User: A tryptophan sits amid the helices that form this site on the target, UniProt A7UA95. How does my minibinder meet it?

Target: ASLSLLSISDLVPDLQFIFFWMSNAIEILYFIQQKSPAYMQTIELMDDKAGSKESLLSATISANEEAMTILEEVIMYTFQQCVYYITKTLYVVLPGLLDCNPFGTEPSSEQCRRAAGVCVCAVCVMPEAVRRVVSVFQTTSDLLQQYQVHSEIQSQMFAYLFFFTNVSLFNQLIDKGPARGWFQRSRVLQIQASVKILLDWAKGAGHNHLAQKFFAKFCSTVTILASPPQQLSQMSWKALCAEHPSLKPVQLHRILTQYQLMAELGPLPIWQPSSEDEAYIYRTVDLLESFENH

Starting binder: SKVRITIEVEGPPEVAEILALVIRWLAEEAGAEEVEVRVEDGRVTITITGLSEEMAKYLLELIKRLAEKYGVKVTYEIEEL

Co-folded model of the target and the binder:
Amino acid sequence: ASLSLLSISDLVPDLQFIFFWMSNAIEILYFIQQKSPAYMQTIELMDDKAGSKESLLSATISANEEAMTILEEVIMYTFQQCVYYITKTLYVVLPGLLDCNPFGTEPSSEQCRRAAGVCVCAVCVMPEAVRRVVSVFQTTSDLLQQYQVHSEIQSQMFAYLFFFTNVSLFNQLIDKGPARGWFQRSRVLQIQASVKILLDWAKGAGHNHLAQKFFAKFCSTVTILASPPQQLSQMSWKALCAEHPSLKPVQLHRILTQYQLMAELGPLPIWQPSSEDEAYIYRTVDLLESFENH
Amino acid sequence: SKVRITIEVEGPPEVAEILALVIRWLAEEAGAEEVEVRVEDGRVTITITGLSEEMAKYLLELIKRLAEKYGVKVTYEIEEL
């Protein structure tokens, strides 16, 4: 009841007001920073005369600094409000990426076949679960452009959205994956294909670098799980750590354990943790990620 | 539809006056038709005319948060035009 299953489009009217006020505060802050002497005279018109020129100048400088602090608070609050509403929607739609089949067949597959005598089903339809996630990212991008939000703020917002996506998907995979069958190879390949669609969106939108940085842990996990047994069994613990630096030792150890169960492999000596990491593979407090960002 | 908001800020004069300045700037940037600020003996009154009701309600939410952070008391009225 408190968390709606509404699509991001149902939240757009509320988000528009929040983006509007955030953008206004940013513009005012920029104006004060760039034109301080002229803008300081405007501030003086609000108050009784303070006395000497030194006293008036000191009061004006203090007022300007305090006004900028208040505007920064408005920007921070509105940014947090945007992120709150966007991530509530994202939290609801993200689990579908773990259960959908991006290779599925549909009645439109038959129609595509008839048109050319060749099946082109993989190019015809984005899975609904993936479309819902991409829609959240695309709607956010559209709103940021509509209100001409400064590029640094846009980057911070997408960085957080990729971070949130990373934590949500990683935690659910690790926590629920054994019971849900998500470590089965055919399932992992489907998840990998679904993630690629989101990553292609990020690249086309100019956010590839943010996705690479903040979505790395889940992507590394899927890459390992999707690797053929012949290839993965030849990679040492040290090589895996080097290839996947986003994974903590306890996380890599758990992923390899699930891989061994899925592939019906016994313990492999090559996957023994380095002596440096051995103390860390049992730190269960580090297994799941926190949504709190530092 | 358009509204008029009357906001009363009570608190330390320096804080109340700076907050009123920021509120005026936000309202003017948002396209308010008229913004009036009055300062009388420890009380600052801000009257904003011409914002939509939804814009005005969100602005009031921002003002309430700022009031809590900066230790001033805010009361307000909304009139439909």

Model: All structures and binding outcomes here are computed predictions, with nothing measured experimentally. That tryptophan, target W21, is surrounded by binder L26, A30, L51, Y58, L59 and L62. The binder's first helix also covers target I28, A67 and I70, while its second reaches target F17, E73, V74 and Y77.

User: Summarise what the binder swaps L21→E and L62→F do to binding.

Model: Predicted binding is greatly reduced. Binder L21, in the first helix, has no stable target contact, whereas L62 rests against target W21, V74 and Y77. The variant has no reliable placement. Phenylalanine may crowd that patch, but either swap could be responsible.

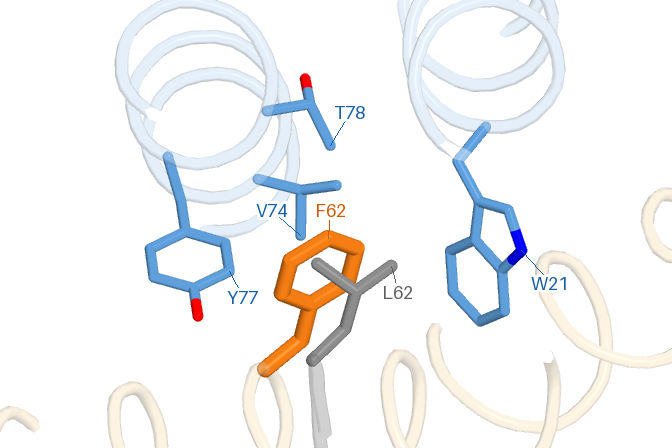
Binder L62→F beside target W21, V74, Y77 and T78, with the old side chain gray, the new one orange and target residues blue. These views use one predicted model apiece and draw its polar contacts as dashes; the description keeps to bonds found in a majority of the models.

User: Would E14→R with L21→E be preferred over the starting design?

Model: No, the start is predicted to bind far better. Neither first-helix position consistently touches the target beforehand, and the variant cannot be placed with confidence, so contacts leave the loss unexplained.

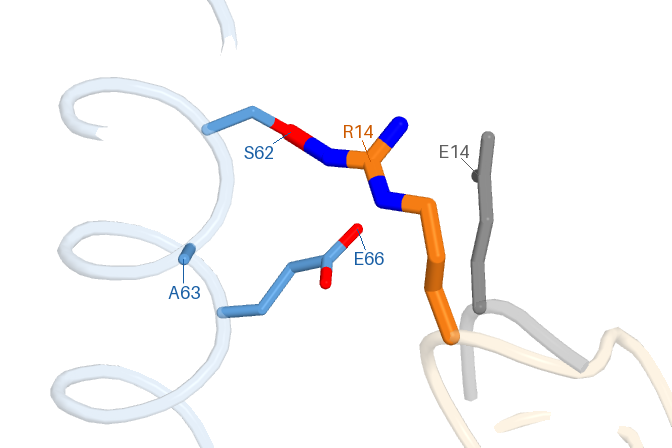
Binder E14→R near target S62, A63 and E66.

User: If we swap in L21→E and E29→R, does the binder hold on any differently?

Model: Yes, its predicted hold weakens. Binder E29 lies against target N24 and I28. Arginine keeps both, hydrogen-bonds to N24 and reaches target E27, while binder E21 makes no lasting contact. Extra contacts alone do not make a better design.

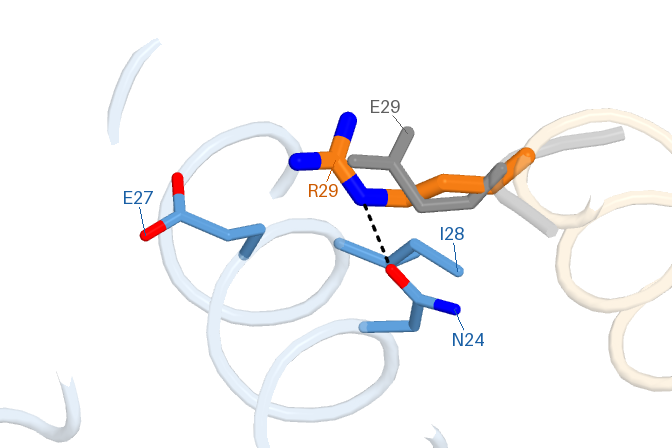
Binder E29→R with target N24, E27 and I28.

User: What is the binding consequence of L21→E with W25→F?

Model: Much weaker predicted binding, so the start remains the incumbent. Binder W25 spans target I28, I32, Y39 and A67. A smaller ring might cover them poorly, but there is no trustworthy pose to inspect. Every variant so far shares L21→E, making that swap a suspect, though it is not isolated.

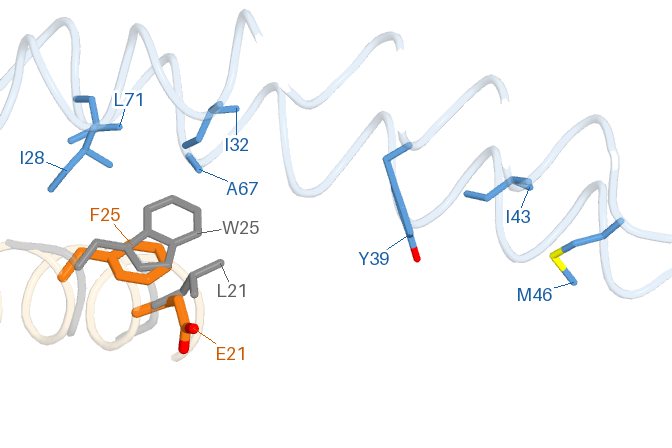
Binder W25→F and L21→E, with target residues including I28, I32, Y39 and A67.

User: Would E17→D with R65→Y engage the target better than the incumbent?

Model: Yes, it is predicted to bind far better, and both swaps carry forward. In the second helix, binder R65 forms a salt bridge with target E73 and leans on Y77. Tyrosine hydrogen-bonds to E73 instead and still meets Y77, which its aromatic ring plausibly suits. Elsewhere, binder Y58 trades target W21 and T78 for a hydrogen bond to D14, and binder L26 gains a backbone hydrogen bond to target N24. Binder position 17 stays off the interface, so Y65 is the likelier contributor, although the swaps come together.

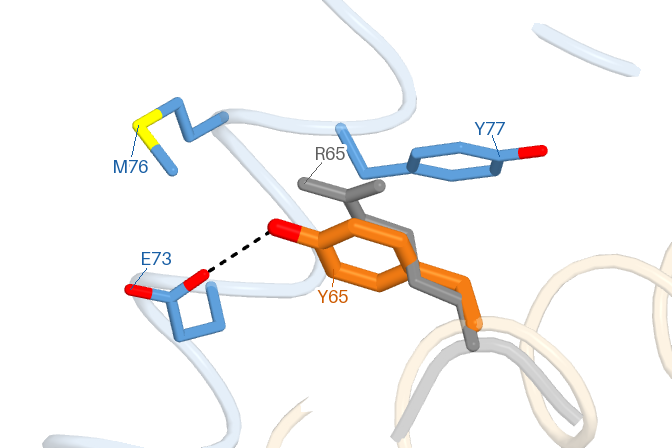
Binder R65→Y beside target E73, M76 and Y77.

User: Does the grip change with L19→I, E54→R and L59→F?

Model: Yes, the modelled grip is much weaker. Binder L19, in the first helix, sits against target I70, which isoleucine only grazes. In the second helix, binder positions 54 and 59 keep their respective partners, target F17 and W21. However, backbone hydrogen bonds from binder L26 to target N24 and binder M55 to target W21 disappear. The bulkier F59 may disturb the fit, but the swaps are not separated here.

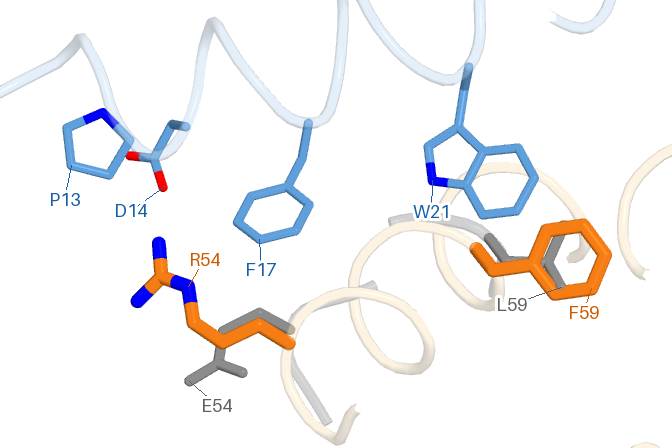
Binder E54→R and L59→F with target P13, D14, F17 and W21.

User: Sum up the effect of E54→R, E61→K and L62→I.

Model: Predicted binding is slightly enhanced, and this variant becomes the incumbent. Binder R54 keeps target F17 and adds a salt bridge to D14, an acid that glutamate would tend to repel. Binder position 61 only brushes target Y77, before and after. Binder I62, branching closer to the backbone than leucine, retains target W21, V74 and Y77 and adds T78. Meanwhile, binder Y58 leaves target D14 and F17 for W21. No single swap can take the credit.

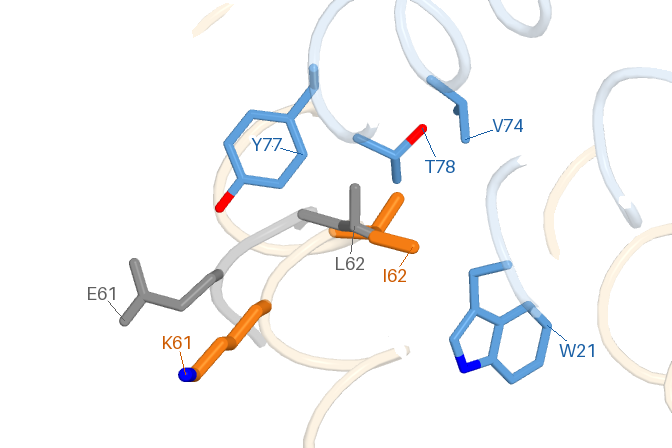
Binder L62→I and E61→K with target W21, V74, Y77 and T78.

User: Would I18→H be preferred over the incumbent?

Model: No, neither is predicted to bind better, so I18 stays. This first-helix residue touches target E66, A67 and I70, while the more polar histidine keeps only E66. Binder R54 also loses its salt bridge, but new contacts, including binder L26 with target V74, may compensate.

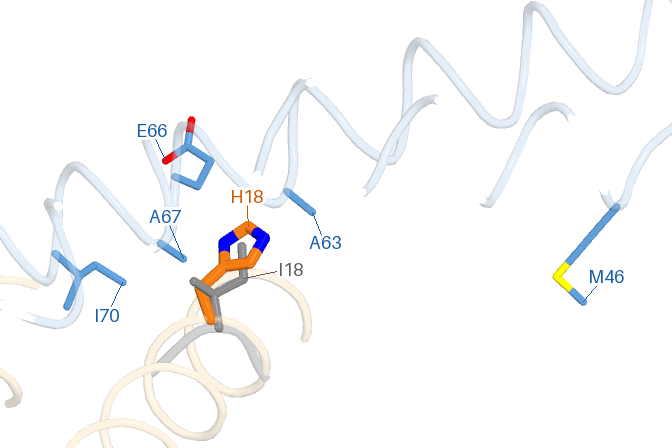
Binder I18→H near target M46, A63, E66, A67 and I70.

User: If we swap in L21→Q, is the hold any different?

Model: Not really; the computed hold is about the same, and L21 stays. Neither side chain engages the target consistently. Since neutral glutamine is tolerated, the earlier trouble may reflect glutamate's charge more than the loss of leucine, though those variants differ elsewhere too.

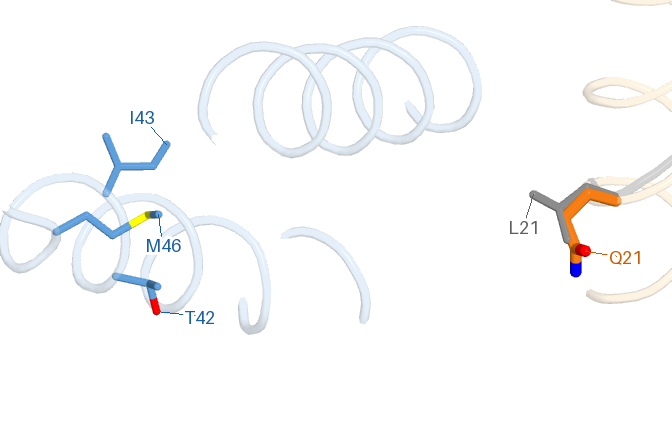
Binder L21→Q near target T42, I43 and M46.

User: Summarise the consequence of L19→I alone.

Model: Predicted binding is essentially unaltered, and the incumbent stands. Contact with target I70 again becomes marginal, apparently at little cost. With I19 tolerated and R54 already adopted, L59→F becomes the likeliest cause of the earlier loss when all three are combined.

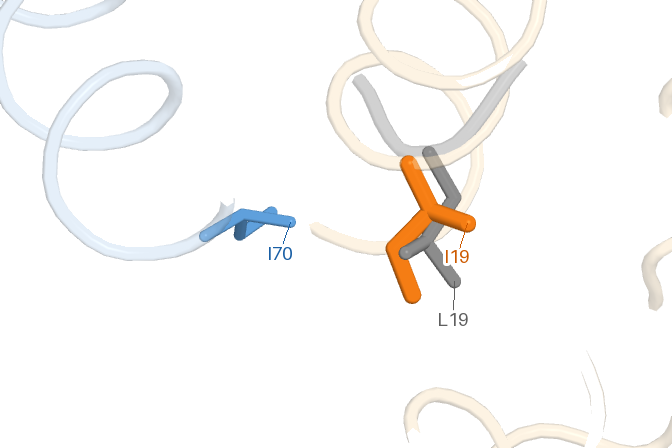
Binder L19→I beside target I70.

User: Would a variant with D17→E, E53→K and K61→M be preferred?

Model: Yes, it is expected to bind slightly better, and all three swaps carry forward. Binder positions 17 and 53 have no persistent target partner in either form. M61 settles against target Y77, which lysine only skims; a flexible, nonpolar side chain could suit that ring. Binder Y58 also shifts from target W21 back to D14 and F17. The source of the gain is uncertain.

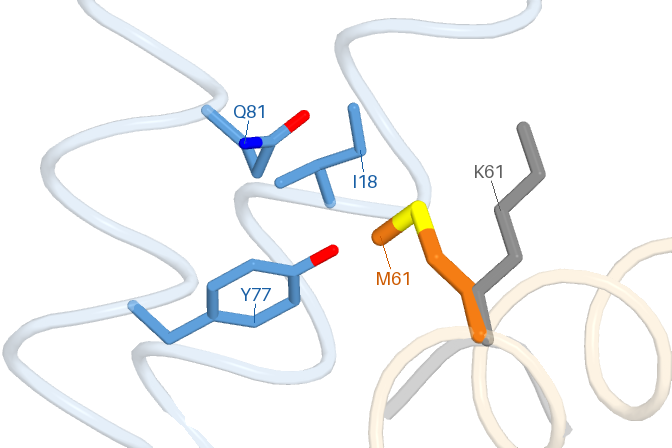
Binder K61→M with target I18, Y77 and Q81.

User: With K53→E, M61→E and L81→K, does the binder hold on differently?

Model: Not appreciably in the prediction, so the incumbent stays. Glutamate at binder position 61 gives up most of the contact with target Y77, while position 53 and the terminal loop position 81 remain off the interface. That cautions against crediting methionine for the previous gain.

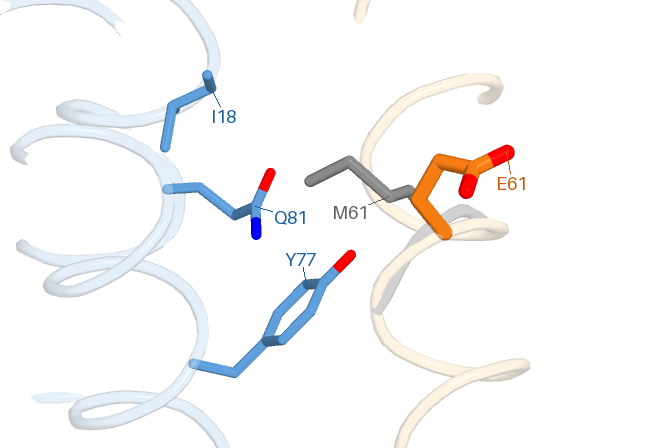
Binder M61→E with target I18, Y77 and Q81.

User: What do V22→K and W25→L mean for binding?

Model: Sharply reduced predicted binding. In the incumbent's first helix, V22 nestles against target A67, I70 and L71, and W25 covers target I28, I32, A67 and L71. The variant yields no dependable pose. Burying a charge and shrinking a large aromatic could each spoil this hydrophobic patch.

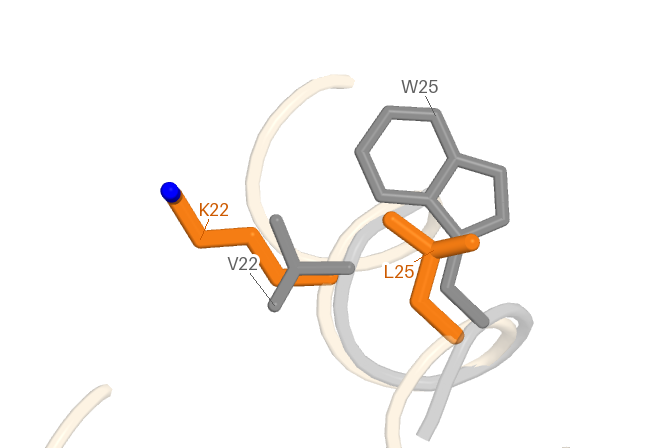
Binder W25→L and V22→K, with the old binder laid onto the new pose and no target residue close enough to draw.

User: Would I62→L be preferred over the incumbent?

Model: No, the incumbent is predicted to bind far better. Leucine keeps target W21, V74 and Y77 but loses T78. In the other helix, binder L19 loses target I70, and binder L26 and E29 lose target I28. This lone swap suggests that isoleucine's shape helps seat both helices. Earlier incumbents manage with leucine, however, and the variant introducing isoleucine gains only slightly, so the preference probably depends on the surrounding sequence.

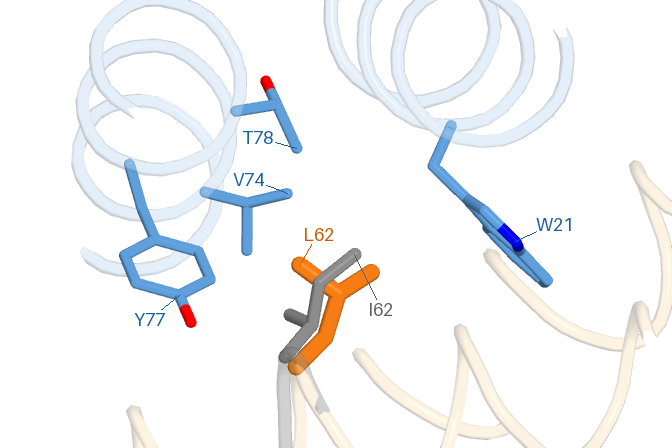
Binder I62→L with target W21, V74, Y77 and T78.

User: Which design is best overall?

Model: The incumbent, carrying E53→K, E54→R, E61→M, L62→I and R65→Y, is predicted to bind far better than the start, with a confidently modelled interface.

Final binder: SKVRITIEVEGPPEVAEILALVIRWLAEEAGAEEVEVRVEDGRVTITITGLSKRMAKYLLMIIKYLAEKYGVKVTYEIEEL

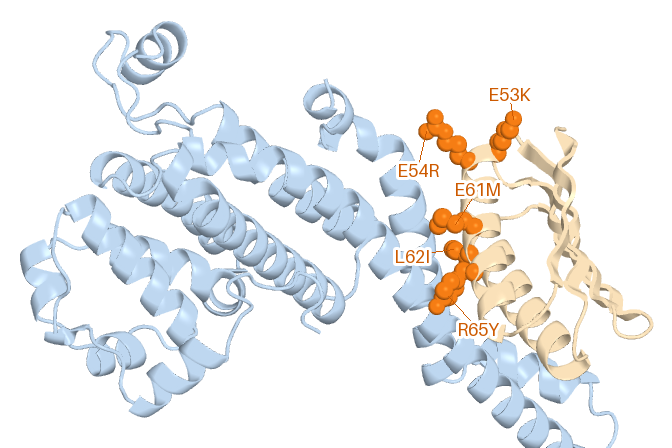
The whole final complex, with the target pale blue, the binder pale orange and side chains that differ from the start as orange spheres.

User: What does this target want from a binder?

Model: The predictions favor a closely fitted hydrophobic centre. Binder L26, A30, L51, M55 and L59 surround target W21, joined by isoleucine at 62, which also reaches target V74, Y77 and T78. A small nonpolar V22 and a broad aromatic W25 cover the patch around target A67 and L71.

At the edges, the favored designs offer polar partners to the target's acids: binder R54 and Y58 for target D14, and binder Y65 and K69 for target E73. Binder positions 18, 19 and 61 appear more forgiving.

The clearest thing to avoid is returning binder position 62 to leucine in this sequence. The predictions also disfavor variants with glutamate at 21, lysine at 22, smaller residues at 25, or phenylalanine at 59 or 62, though each of those warnings rests on combined swaps.